# Mutating a minibinder against a Halomonas phospholipid transport protein

The target was the phospholipid transport system transporter-binding protein from Halomonas: MTRLLSQPLATLDVEQSTLRVTGDVGMTAAAELAAAGAKWLETGGEKAVGFDFSGVEKASSAVMSVLFEWLRTCKRHHIEVSAITLSAPLERLAALSELDALIHSPALTE

The starting design was an 85-residue minibinder: MNDLENLSEKELSAYLRKKGEAKLEEKAKEKGFSEEQLKKAKRIEAFFRKLEVKEFKEEGVKPYSEEAKFFLRGMLGFLVERLAD

Predicted structure:
């Protein structure tokens, strides 16, 4: 239950090794959110993490790019991704863009 | 490159798509993508670029800005990692 970043329309929190994004993430805000989460992933010592975007109602490429940055960070640092939860609009965007299978693939292997 | 700010959504999308395709081809040689993997990567990148450009215009994000570089680099890197596996 740690707040990593608070923006006017969105928040980034850590709860039980899960990064949770809530609110409306625009393109100007997305890079800062991505950087804050990446820093936590790089310095936090977690071996497995989750990503929870269920609180993000507006589907956008900006939100997807935040997730991409965190998945890439996990791969570079050998962090297992245990769960990815998307809101229904984000799931639909992922499916339309053919990203759904790529996002839900395990990032790490043993 | 002053001309990029005056491009329509379609023109900007086409410009960025060509740049993205060139970078995908470069990475495909480095990582050993099959032709099918490269075609899939280009298709996904083209769709996502159209969405990104629309959002850039809506939010006033300049194509040369650090914000734009974040989005362009992130999606390319993600595709290269996931399709190479």
């Amino acid at each position: 239950m740690t707040r990593l970043l608070s923006q006017p329309l969105a928040t980034l929190d850590v709860e039980q090794s899960t990064l949770r994004v809530t609110g409306d993430v625009g393109m100007t805000a997305a890079a800062e959110l991505a950087a804050a989460g990446a820093k936590w992933l790089e310095t936090g010592g977690e071996k497995a993490v989750g990503f929870d975007f269920s609180g993000v109602e507006k589907a956008s490429s900006a939100v997807m790019s935040v997730l991409f940055e965190w998945l890439r960070t996990c791969k570079r640092h050998h962090i297992e991704v245990s769960a990815i939860t998307l809101s229904a609009p984000l799931e639909r965007l992922a499916a339309l863009s053919e990203l759904d299978a790529l996002i839900h693939s395990p990032a790490l292997t043993e | 490159m002053n001309d990029l700010e005056n491009l329509s959504e379609k023109e900007l999308s086409a410009y960025l798509r060509k740049k993205g395709e060139a970078k995908l081809e470069e990475k495909a040689k480095e990582k050993g993508f099959s032709e099918e993997q490269l075609k899939k990567a280009k298709r996904i990148e083209a769709f996502f670029r159209k969405l990104e450009v629309k959002e850039f215009k809506e939010e006033g994000v300049k194509p040369y800005s650090e914000e734009a570089k974040f989005f362009l680099r992130g999606m390319l890197g993600f595709l290269v990692e996931r399709l190479a596996d």

The site was mostly helical, with a hydrophobic patch around target F68, L99 and L102. Target M27 and S61 lay toward one end, and the charged R72, K75 and E98 along the edges. The binder covered it with its second and third helices. All structures and outcomes here were computed, and none came from an assay. Each round mutated the working design, meaning the best one so far.

## Round 1: F56W and F71S

This pair was likely a wash and was not kept. In binder helix 2, W56 rested on target M27 as the phenylalanine had. In helix 3, F71 had covered target M27, A30, A62 and S65, whereas serine only grazed S61 and S65. The contacts don't explain why that loss was tolerated.

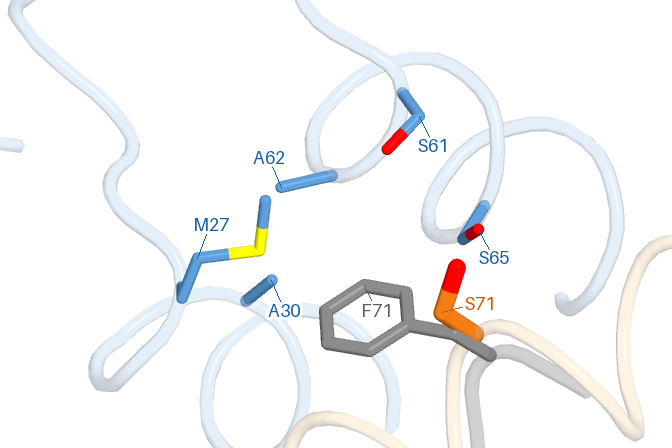
F71S beside target M27, A30, A62 and S65, with the old side chain gray, the new one orange and target residues blue. The close-ups each come from a single predicted structure, whose polar contacts are dashed; the discussion ignores those that don't recur across predictions.

## Round 2: E55D, E59L, L79A and D85N

This variant showed greatly reduced predicted binding and could not be placed reliably. Binder E55 had hydrogen-bonded to target S61 and A62, and E59 to the backbone of target M27. Binder D85 had paired with target K75, while L79 was peripheral. Losing polar anchors probably hurt, though no single mutation could be blamed.

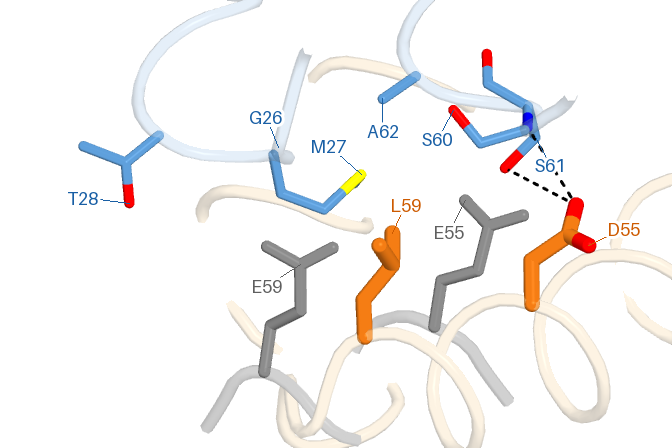
E55D and E59L with target G26, M27, S60, S61 and A62.

## Round 3: E55R

Modelled binding after E55R alone was far weaker, again with no trustworthy complex. From helix 2, the glutamate had hydrogen-bonded to the target's S61 side chain and the backbone of S61 and A62. A carboxylate suits the free amides at the start of a helix, and arginine presumably could not replace it as an acceptor.

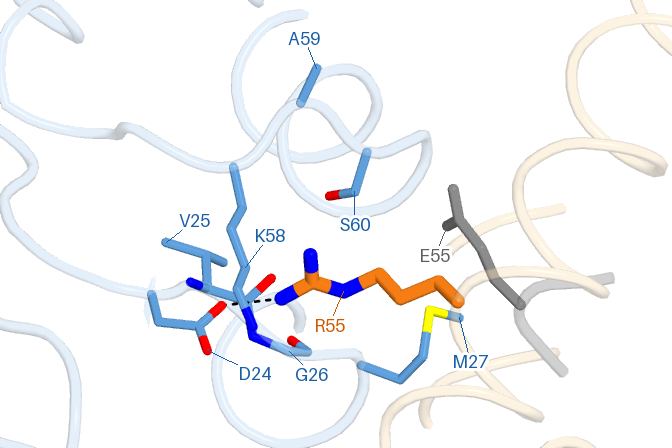
E55R with target G26, M27, K58 and S60.

## Round 4: L51E, E52Y, E67L and M75K

After these mutations, the binder was predicted to bind more loosely. Its Y52 gained a hydrogen bond to target S65, and its L67 met target M27. However, position 51 lost target L93, and position 75 kept only a glancing contact with target F68. Putting charges against those hydrophobic residues may have outweighed the gains.

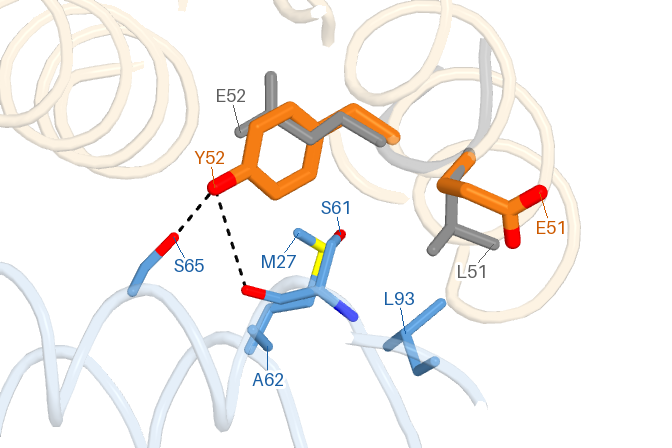
E52Y and L51E with target M27, S61, S65 and L93.

## Round 5: E59Y

E59Y was likely neutral, so the working design stood. At the end of binder helix 2, tyrosine still lay against target G26 and M27 but traded the M27 backbone hydrogen bond for one to target K58. Binder E58 also formed a salt bridge with that lysine, so gains and losses plausibly cancelled.

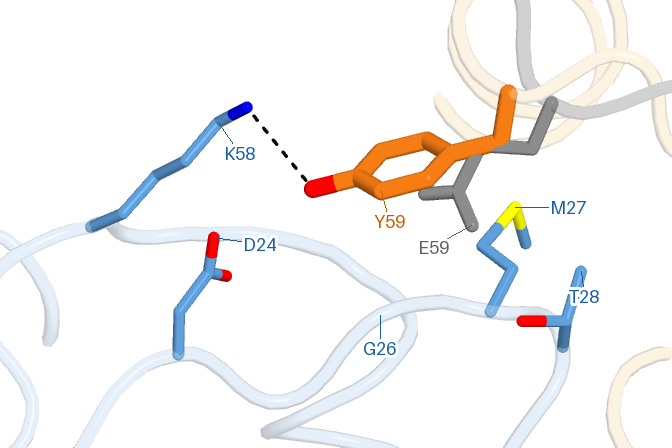
E59Y with target G26, M27 and K58.

## Round 6: F78M

The F78M variant showed reduced computed binding. The ring had reached from helix 3 in among target F68, L71, L99, L102 and I103, and methionine retained only F68. Salt bridges to target R72 and K75 went too. The slimmer, flexible side chain apparently could not fill this hollow.

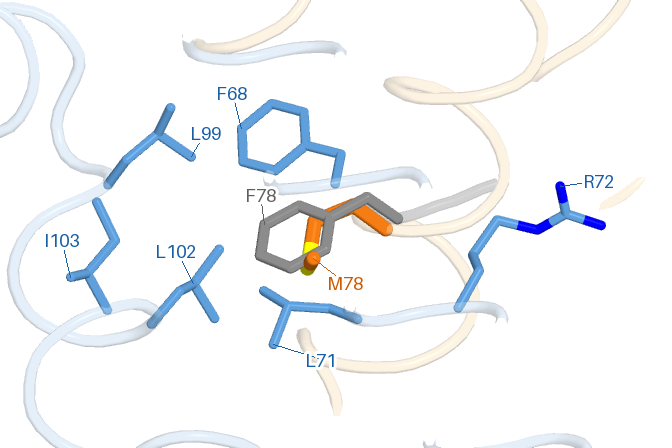
F78M with target F68, L71, L99, L102 and I103.

## Round 7: R43K and F70A

Predicted binding after this pair was weaker. Binder K43 preserved the salt bridge to target E98, but alanine gave up all of F70's contact with target A30, A31, A34, S65 and E69. The missing helix 3 ring seemed the likelier cause, although this round did not isolate it.

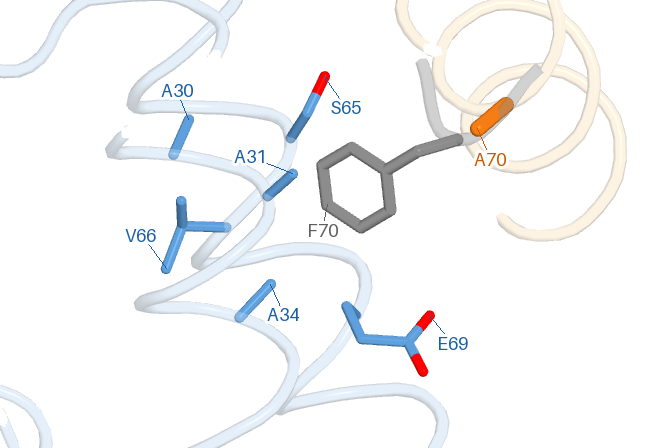
F70A with target A30, A31, A34, S65 and E69.

## Round 8: E55T, E59M, F70Q and F71M

With these substitutions, the binder was expected to bind far more loosely, and its placement became uncertain. Gone were the glutamates that bonded to the target backbone and the rings over target A30 and S65. Given round 3, losing binder E55 might have been enough by itself.

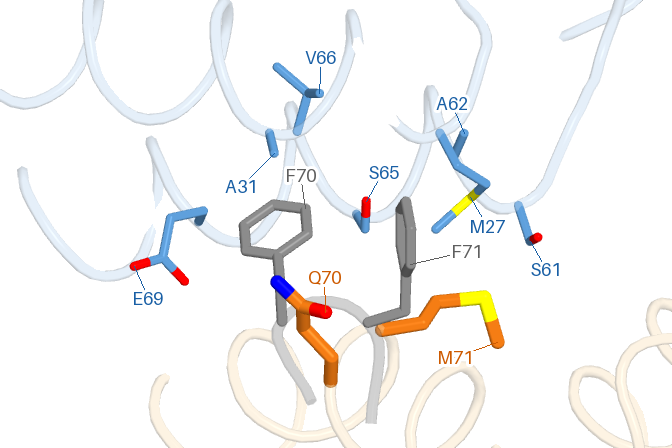
F70Q and F71M with target M27, A31, A62, S65 and E69.

## Round 9: E52R and R82G

Together these likely made little difference, and neither was kept. Binder position 52 stayed marginal, near target S61. Late in helix 3, glycine removed R82's hydrogen bonds to the backbone of target L102 and S105. Such bonds at the rim compete with water and may have been worth little.

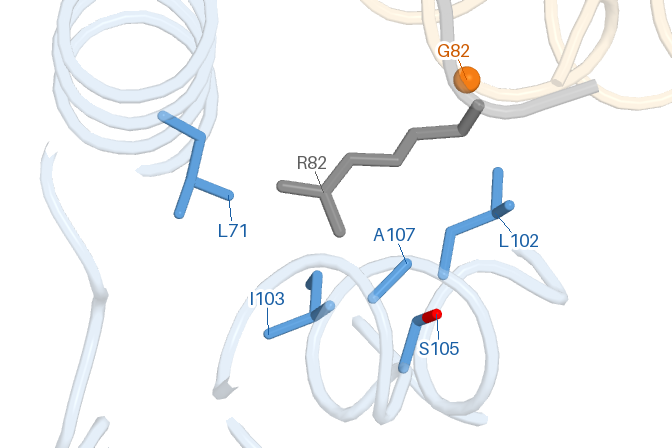
R82G with target L102, I103 and S105.

## Round 10: F56I, F71L, G74L and R82S

This variant showed poorer modelled binding. Binder I56 and L71 kept their predecessors' partners, while S82 lost the arginine's hydrogen bonds. Binder L74 pressed against target S65 and E69, where glycine had only skimmed target F68 and R72. Leucine may have been too bulky between the helices, but the cause remained unresolved.

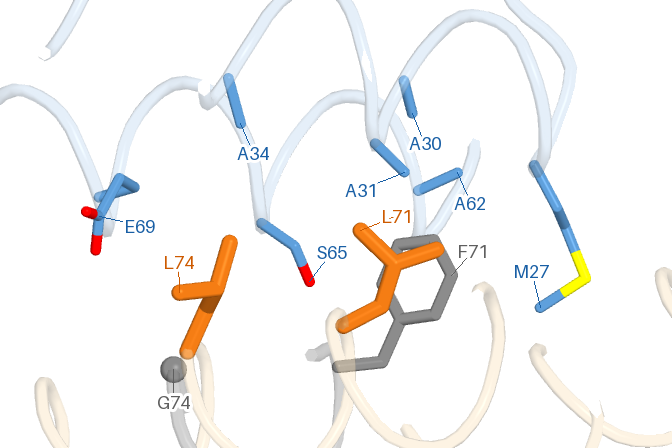
F71L and G74L with target M27, A30, A62, S65 and E69.

## Round 11: E67L

Predicted binding after E67L was stronger, and this became the working design. The helix 3 glutamate had hardly reached target M27 and T28, but leucine settled against both, probably a better match for the methionine and the threonine methyl. Its companions in round 4 had apparently masked the benefit.

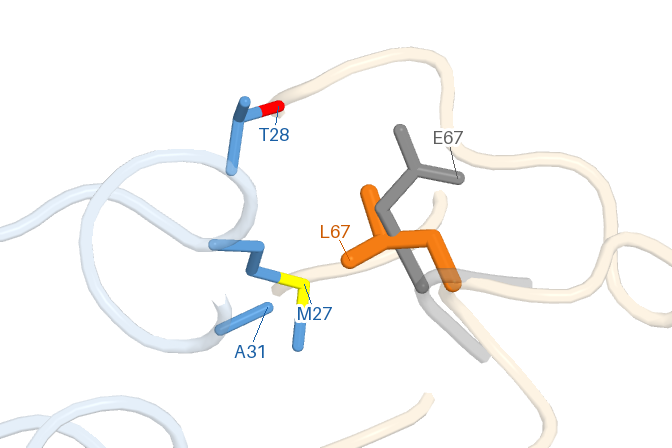
E67L with target M27, T28 and A31.

## Round 12: F48M and M75L

After F48M and M75L, the binder was predicted to bind tighter, and both were carried forward. In helix 2, M48 kept target S61, M64 and L99 while exchanging F68 for S97. In helix 3, L75 stayed on target F68. The pair may have fitted the hydrophobic patch more comfortably, though their contributions could not be separated.

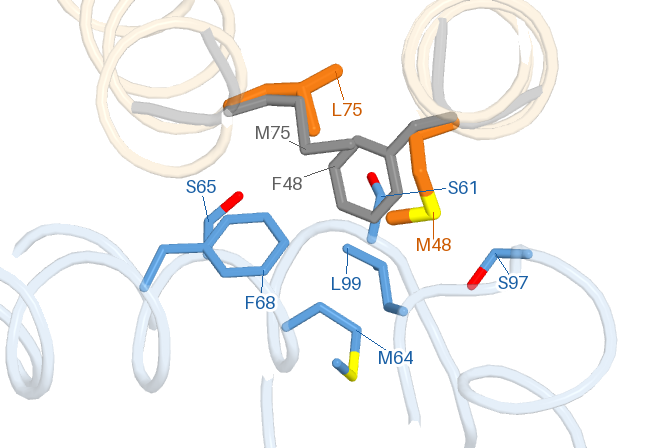
F48M and M75L with target M64, F68, S97 and L99.

## Round 13: S13D, K19I, E52M and G74A

This set was likely an improvement and joined the working design. Binder D13 and I19, in helix 1, made no lasting target contact, and M52 only brushed target S61. Binder A74 now met target S65, the backbone of binder R73 hydrogen-bonded to target R72, and binder M48 reached target F68. Alanine may have filled a small gap and steadied helix 3, but the other mutations could also have contributed.

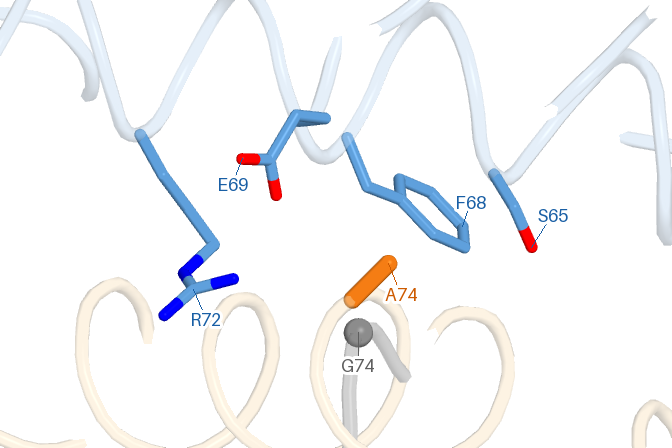
G74A with target S65, F68, E69 and R72.

## Round 14: R43M and F71H

This variant showed essentially unchanged predicted binding and was set aside. Binder M43 lost the salt bridge to target E98. Binder H71 kept most of the phenylalanine's packing and added hydrogen bonds to target S65 and the M27 backbone. Either the effects offset each other or neither mattered much.

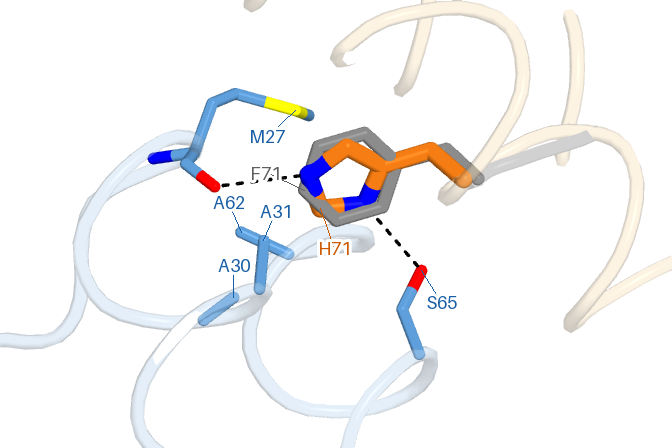
F71H with target M27, A62 and S65.

## Round 15: F70A

Computed binding after F70A alone was weaker. Alanine could not reach target A31, A34 or E69, and nearby binder L67 and A74 lost target T28 and S65, respectively. This supported the reading of round 7, that a surface of small alanines needs a large side chain to cover it.

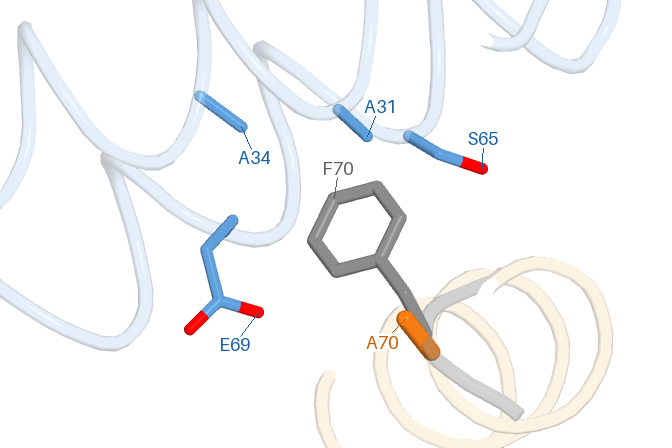
F70A with target A31, A34, S65 and E69.

## Round 16: R82K

After R82K, the binder was expected to bind as before, so arginine stayed. Lysine gave up the hydrogen bond to the target's L102 backbone but lay along target L102 and L108. As in round 9, that bond appeared dispensable.

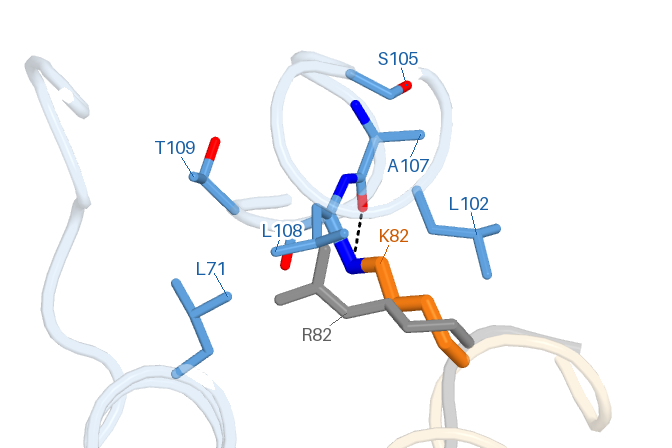
R82K with target L102, S105 and L108.

## Round 17: M52N and E59V

This pair was likely a setback. Binder N52 gained a hydrogen bond to target S61. Binder V59 still touched target M27 but lost its backbone hydrogen bond and the contact with target G26. Unlike tyrosine, valine offered no replacement bond, which may explain the difference. Both new residues also favor helices less than those they replaced.

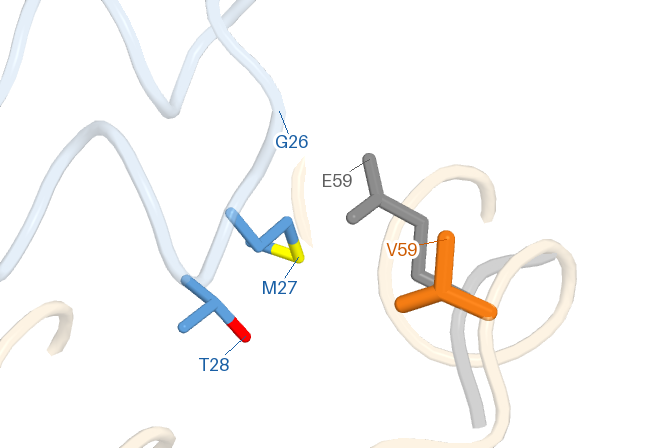
E59V with target G26, M27 and T28.

## Round 18: R43M and F78Q

This variant showed sharply reduced predicted binding. Binder Q78 kept only target F68 from the ring's broad footprint, binder M48 lost target F68 and L99, and the salt bridge to target E98 disappeared. Since R43M had been tolerated in round 14, a polar amide at the hydrophobic hollow was the likelier culprit.

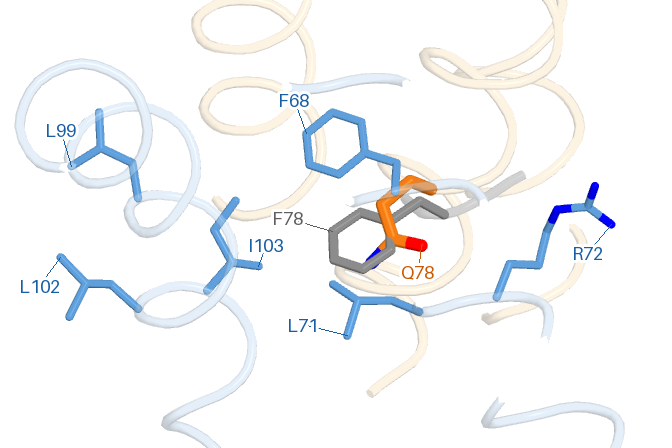
F78Q with target F68, L71, L99, L102 and I103.

## The final design and what the target wants

The best design came from round 13 and was predicted to bind far better than the start. It carried S13D, K19I, F48M, E52M, E67L, G74A and M75L: MNDLENLSEKELDAYLRKIGEAKLEEKAKEKGFSEEQLKKAKRIEAFMRKLMVKEFKEEGVKPYSELAKFFLRALLGFLVERLAD

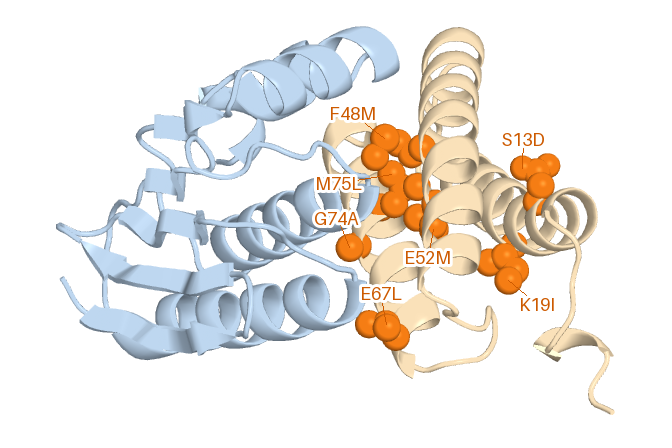
The final complex, with the target pale blue, the binder pale orange and side chains that differ from the start as orange spheres.

The predictions favor a binder anchored by glutamate at 55, bonded to target S61 and A62, phenylalanine at 78, among target F68, L71, L99, L102 and I103, and phenylalanine at 70, over target A31 and A34. Around these anchors they favor nonpolar packing, most clearly leucine at 67 against target M27 and T28. Binder M48, L75 and A74 also suited the site, although each was tested only alongside other mutations.

Binder positions 43, 71 and 82 appeared more forgiving, and 59 accepted glutamate or tyrosine, both able to hydrogen-bond. The predictions argue against replacing binder E55 or trading the rings at 70 and 78 for smaller or polar side chains. More tentatively, they discourage charges at 51 and 75, bulk at 74 and valine at 59.